# Substitutions at the interface of a nanobody with macaque CXCL10

The starting design is a 121-residue nanobody directed at C-X-C motif chemokine 10 (CXCL10) of Macaca mulatta. Modelling does not settle on how it sits against the target, so none of its contacts can be assigned. Every structure described here is computed, and every effect on binding comes from calculation rather than experiment.

Target sequence: IPLSRTVRCTCISISNQPVNPRSLEKLEIIPPSQFCPHVEIIATMKKKGEKRCLNPESKAIKNLLKAVSKERSKRSP

Starting design: QVQLVESGGGMVQPGGSLRLSCAASGFNVNDGFISWVRRAPGKGPEWVSYILGEIGLIDYADSVKGRFTISRDNAKNTLYLQMNSLKPEDTALYYCARTEYLSSGGYEIIWGQGTQVTVSS

Folding the sequences together gives this model.
């Protein structure tokens, strides 16, 4: 199914640059919508509140997602 | 070389169930972003569910939560959508889709051919 209309995602461009988990303020995962046919992963950095859109396919981001998932499963009683 | 082939659609009565399959080739269903999208007659595409990454992060559109379940079988390299308690408004052409995020900063979407689900008495 081709998307003939202009797609309007939150992210304008996607960064493949590594993200140091210690530099991360928060990580948002925005589900697809009728205007954006893919998931968007947005990191807010501690310094200056800079926002970066992340490529879930990049090795560095896959590692970040694994680390975030492990911390969730190690939650204190 | 990347291909997605949907199957399992058909006609069912309201309240019925169907399981859709999406057979993948050219990539591993455990990797990256794969989703189900549907298009009802006269409407634009509506996202239904996704599964992301090896850890299997899952989400659903509000309209299908509690009724639909996404899953995958790594041995068969296949994605599934179990659809229960089907309603007439679920009638649509159902596609699976993979988003390829490009190093240039863009993306491409690879679609299957779609499988028709019709819910009517």
């Amino acid at each position: 199914i081709p998307l003939s209309r202009t797609v309007r995602c939150t992210c304008i461009s996607i960064s493949n640059q590594p993200v140091n988990p210690r530099s991360l303020e928060k990580l948002e995962i925005i589900p697809p919508s009728q205007f954006c046919p893919h998931v968007e992963i947005i990191a807010t950095m501690k310094k200056k509140g800079e926002k970066r859109c992340l490529n879930p396919e990049s090795k560095a981001i896959k590692n970040l997602l694994k680390a975030v998932s492990k911390e969730r499963s190690k939650r204190s009683p | 070389q990347v291909q997605l082939v949907e199957s399992g659609g058909g006609m069912v009565q309201p309240g019925g169930s169907l399981r859709l399959s999406c057979a993948a080739s050219g990539f591993n269903v455990n990797d990256g972003f794969i989703s189900w999208v549907r298009r009802a007659p006269g409407k634009g595409p509506e996202w239904v569910s996704y599964i992301l990454g090896e850890i299997g992060l899952i989400d659903y559109a509000d309209s299908v939560k509690g009724r639909f379940t996404i899953s995958r079988d790594n041995a068969k390299n296949t994605l599934y959508l179990q659809m229960n308690s089907l309603k007439p408004e679920d009638t649509a052409l159902y596609y699976c889709a993979r988003t390829e995020y490009l190093s240039s900063g863009g993306y491409e979407i690879i679609w299957g051919q779609g499988t028709q689900v019709t819910v009517s008495s």

Residues are numbered sequentially along each chain, without an antibody numbering scheme. All substitutions are in the binder, and each design is made from, and compared with, the best design so far.

## The CDR1 and CDR3 loops

The first design changes Leu102 to Val in CDR3, where the leucine has no assignable partner. Predicted affinity is essentially unchanged, and the substitution is not kept. The nanobody's placement remains uncertain, so little can be inferred about this position.

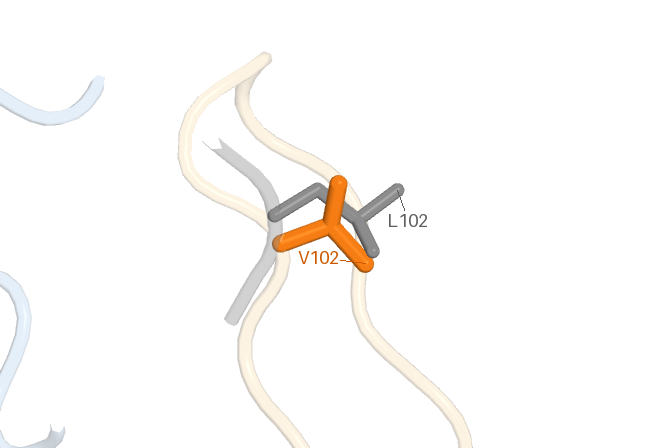
Leu102 to Val, with no target residue near enough to draw; in the close-ups, old side chains are gray, new ones orange and target residues blue. In every panel, a dashed line is a polar contact in that particular model; a bond that most other predictions lack is treated as absent in the text.

The next design combines Phe33 to Glu in CDR1 with Ile109 to Thr in CDR3, again with no known contacts to start from. Predicted affinity is higher, and this becomes the best design so far. The nanobody now takes a defined position, with Glu33 against target Val39 and Thr109 grazing target Pro37 and His38. Less hydrophobic bulk may help the loops settle, but neither substitution can be credited alone.

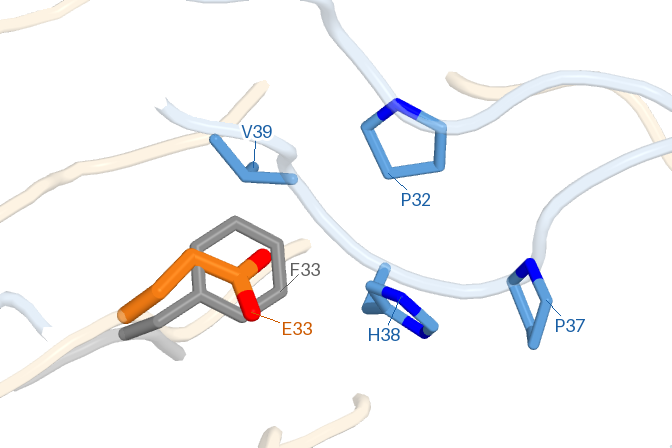
Phe33 to Glu, with target Pro32, Pro37, His38 and Val39.

## CDR3 around target Ile14 and His38

Binder Tyr107 lies against target Cys11, Ile14 and His38, while Thr109 only brushes the target. Changing Tyr107 to Leu and Thr109 to Phe lowers predicted affinity, and both are dropped. No reliable placement remains to show whether losing one ring or adding the other is responsible.

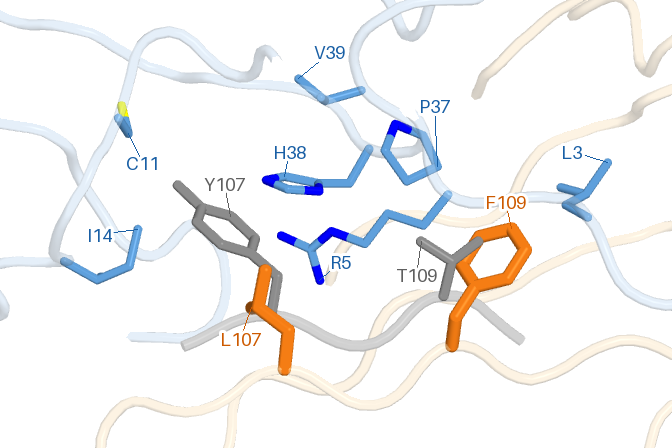
Tyr107 to Leu and Thr109 to Phe, with target residues including Cys11, Ile14, Pro37 and His38.

Thr109 to His alters only the light contact with target Pro37 and His38. Predicted affinity is slightly lower, so threonine stays. The binding geometry becomes uncertain and offers no explanation.

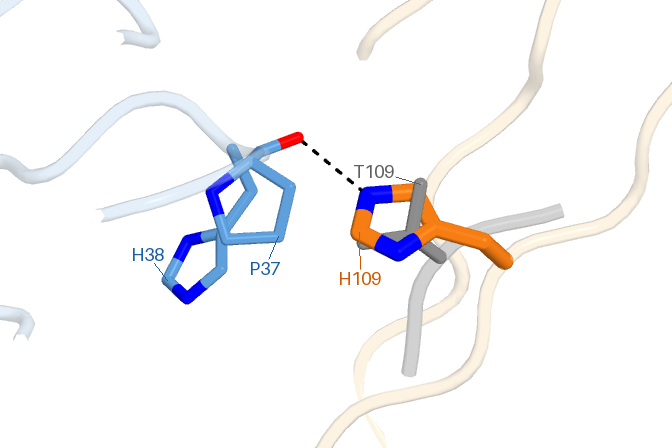
Thr109 to His, beside target Pro37 and His38.

Another design pairs Arg98 to Lys, at a salt bridge with target Glu57, with Thr109 to Tyr, beside target Pro37 and His38. Predicted affinity stays about level, and neither is carried forward. Lys98 preserves the salt bridge, while Tyr109 reaches target Ile1, Leu3, Pro37 and His38 and hydrogen-bonds to the histidine. Losses elsewhere may offset these gains: binder Gly105 gives up its backbone hydrogen bond with target Ile14, and binder Tyr107 leaves target Cys11.

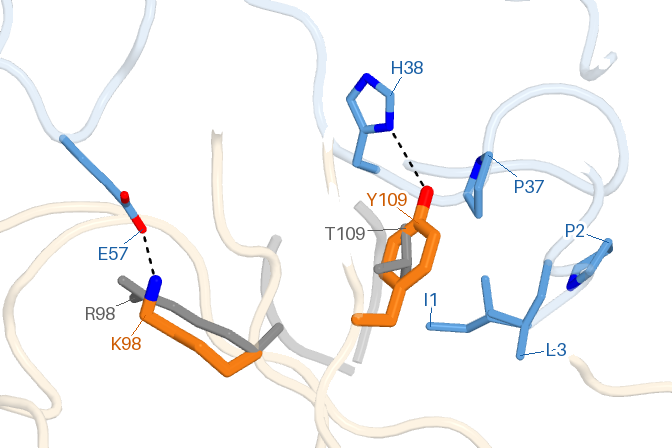
Arg98 to Lys and Thr109 to Tyr, with target residues including Ile1, Leu3, Pro37, His38 and Glu57.

Binder Thr99 rests against target His38, and binder Gly105 pairs its backbone with that of target Ile14. With Thr99 to Gln and Gly105 to Ser, predicted affinity is lower, and the pair is set aside. The complex is no longer well defined. Glutamine may crowd the histidine, or serine may disfavor a backbone shape open to glycine, but the effects cannot be separated.

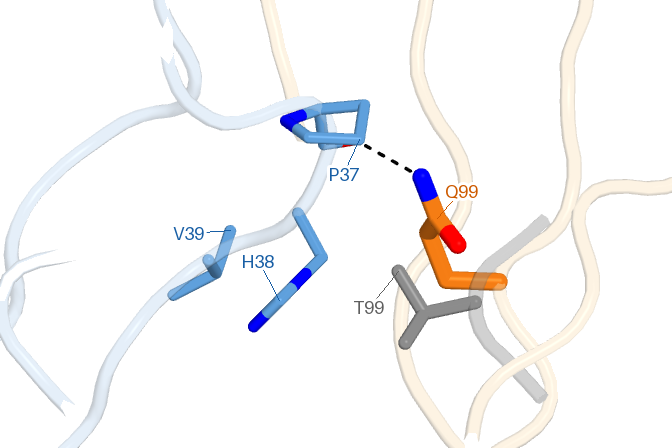
Thr99 to Gln, with target Pro37, His38 and Val39.

Asp31 to Tyr and Tyr107 to Asn come next. The CDR1 aspartate forms a salt bridge with target Lys62, and the CDR3 tyrosine covers target Cys11, Ile14 and His38. This design has lower predicted affinity and is not retained. Its placement is too doubtful to trace the loss to either site.

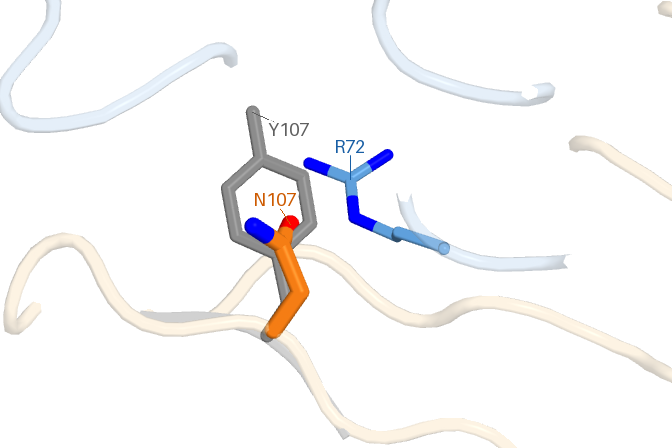
Tyr107 to Asn, with the previous binder superimposed on the new pose and target Arg72 drawn.

Tyr107 to Arg replaces the same ring over target Cys11, Ile14 and His38. Predicted affinity is far higher, making this the best design so far. Arg107 stays against target Ile14 and His38, hydrogen-bonds to the backbone of Cys11 and forms a salt bridge with Glu40. Binder Thr99 also gains a hydrogen bond to target His38. Arginine probably suits the site because its long stem preserves packing while its charged tip reaches polar partners that tyrosine leaves unused.

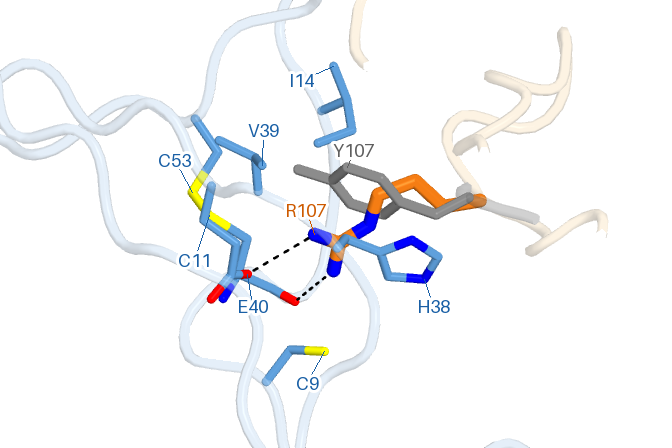
Tyr107 to Arg, with target residues including Cys11, Ile14, His38 and Glu40.

## The surfaces around target Glu57 and Glu40

In CDR3, Tyr101 spans target Ile14, Asn55, Pro56 and Glu57. Changing Tyr101 to Thr gives lower predicted affinity, so tyrosine is kept. Threonine still meets target Ile14 and Asn55, adding a hydrogen bond to Asn55 and a backbone hydrogen bond with Glu57, but it no longer reaches Pro56. Contacts also shift elsewhere, with binder Glu54 replacing Asp31 as the partner of target Lys62. The new bonds apparently do not make up for the ring's broad coverage.

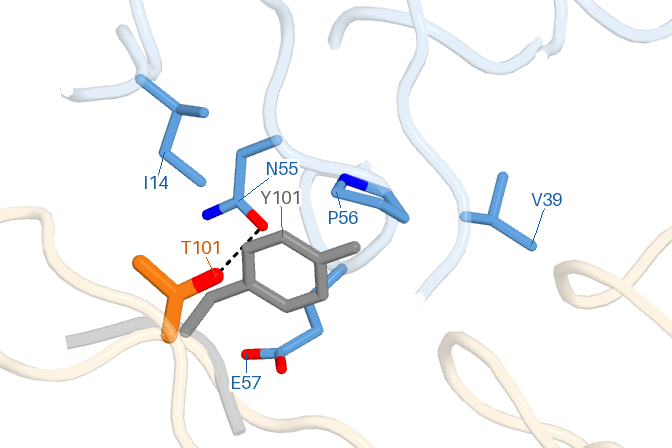
Tyr101 to Thr, with target Ile14, Val39, Asn55, Pro56 and Glu57.

The following design joins Asp31 to Thr with Thr109 to Val. Binder Asp31 pairs with target Lys62 but also lies against the like-charged Glu57, and binder Thr109 now rests on target Pro37. Predicted affinity is slightly higher, and both substitutions enter the best design so far. Thr31 only grazes target Glu57, Val109 keeps the proline contact, and binder Leu52 gains contact with target Val39 and Leu65. Relief of charge repulsion and a nonpolar partner for proline are both plausible causes, though neither is tested alone.

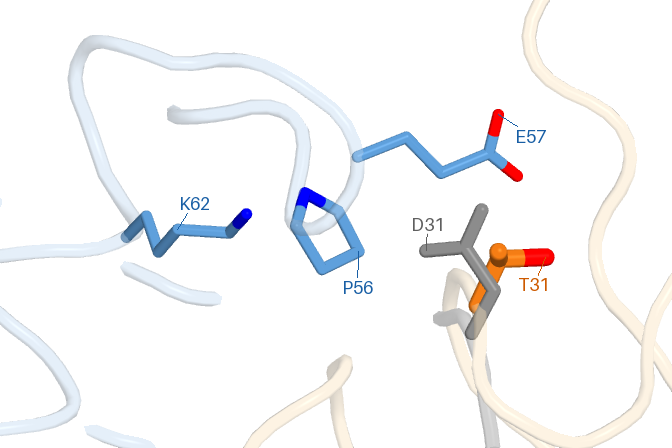
Asp31 to Thr, with target Pro56, Glu57 and Lys62.

Arg107 to Trp exchanges the side chain that bonds to target Glu40 and the Cys11 backbone while lying along Ile14 and His38. The result is lower predicted affinity, and arginine remains. Tryptophan contacts target Cys9, Cys11, Ile12 and His38 and hydrogen-bonds to the histidine, but both of arginine's polar links disappear, as does the hydrogen bond from binder Thr99. Binder Glu100 also moves near the like charge of target Glu57. The site appears to reward charge and hydrogen-bond geometry over aromatic bulk.

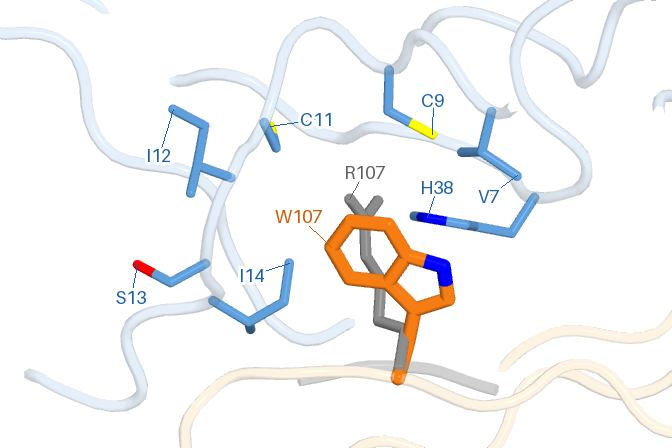
Arg107 to Trp, with target residues including Cys9, Cys11, Ile12 and His38.

## CDR2 and the target helix

Binder Leu57 lies along the target helix at Val68, Ser69 and Arg72, whereas Glu108 in CDR3 just reaches target His38. Predicted affinity is lower with Leu57 to Gln and Glu108 to Tyr, and neither is kept. Gln57 leaves the helix for a faint contact with target Ile29, Tyr108 remains marginal, and binder Leu52 loses target Leu65. Weaker hydrophobic packing on the helix is a likely cause, although position 108 may contribute.

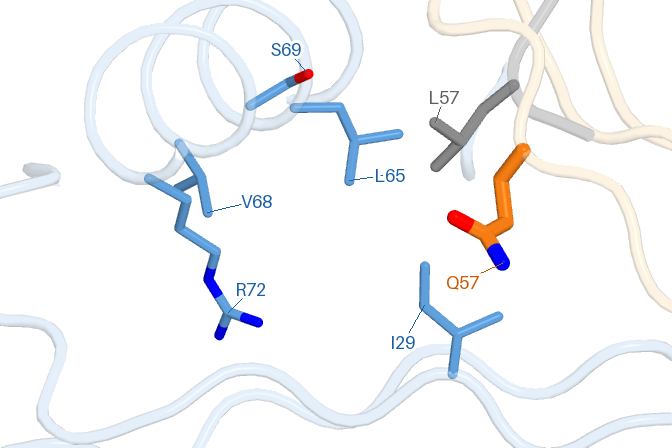
Leu57 to Gln, with target Ile29, Leu65, Val68, Ser69 and Arg72.

Gly53 to Phe and Leu57 to Glu alter a glycine that skims target Pro56 and the same helix-facing leucine. Predicted affinity is far lower, and the design is discarded. Neither new side chain holds a consistent contact, and binder Trp47 and Tyr50 lose target Pro31 and Ile29, respectively. A ring in place of glycine, a charge in place of leucine, or both may displace CDR2.

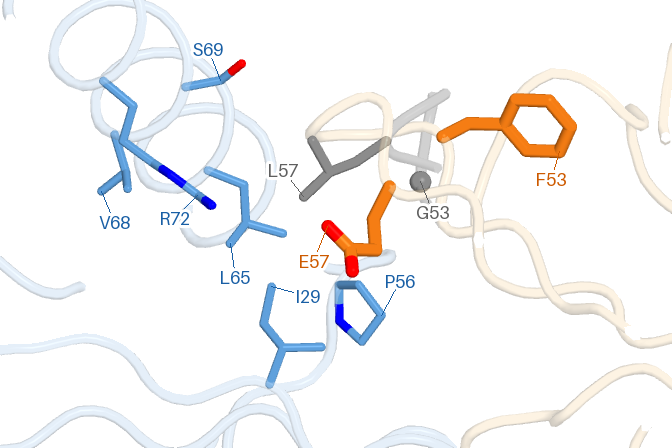
Gly53 to Phe and Leu57 to Glu, with target residues including Pro56, Val68, Ser69 and Arg72.

## CDR1 at target Val39

Binder Glu33 sits against target His38 and Val39 and hydrogen-bonds to the Val39 backbone. Glu33 to Met lowers predicted affinity, so glutamate is retained. Methionine touches the same residues without the hydrogen bond, while binder Leu52 and Leu57 lose target Val39 and Val68, respectively. Because the two side chains have similar reach, the polar bond is probably what matters.

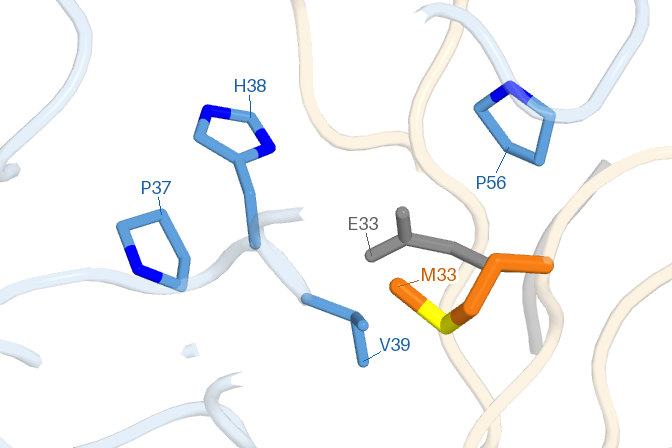
Glu33 to Met, with target Pro37, His38, Val39 and Pro56.

## The interface as a whole

The best design overall carries Asp31 to Thr, Phe33 to Glu, Tyr107 to Arg and Ile109 to Val. Its predicted affinity is far higher than that of the starting design, and its interface is modelled with moderate confidence.

Final design: QVQLVESGGGMVQPGGSLRLSCAASGFNVNTGEISWVRRAPGKGPEWVSYILGEIGLIDYADSVKGRFTISRDNAKNTLYLQMNSLKPEDTALYYCARTEYLSSGGREVIWGQGTQVTVSS

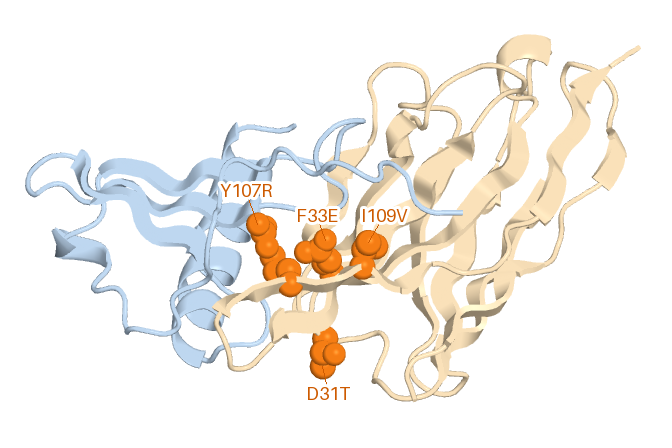
The final complex, with the target pale blue, the binder pale orange and side chains that differ from the start as orange spheres.

The predictions favor a few well-placed polar anchors surrounded by hydrophobic packing. The clearest is arginine at binder position 107, reaching target Glu40 and the Cys11 backbone. They also favor glutamate at 33 for the backbone of target Val39, and tyrosine at 101 across target Ile14, Asn55 and Pro56. Paired substitutions give less direct support for leucine at 57 against the helix, glycines at 53 and 105, and threonine at 99, with a slight preference for threonine at 31 together with valine at 109.

In the model, binder Arg98 and Glu54 add salt bridges to target Glu57 and Lys62. Binder Trp47, Tyr50, Leu52, Ile55 and Trp111 supply further packing, although they are not varied here.

The predictions argue against exchanging the polar anchors for nonpolar bulk, shrinking the ring at 101, or combining bulk at 53 with negative charge at 57. New contacts appear to help little when they come at the cost of established ones.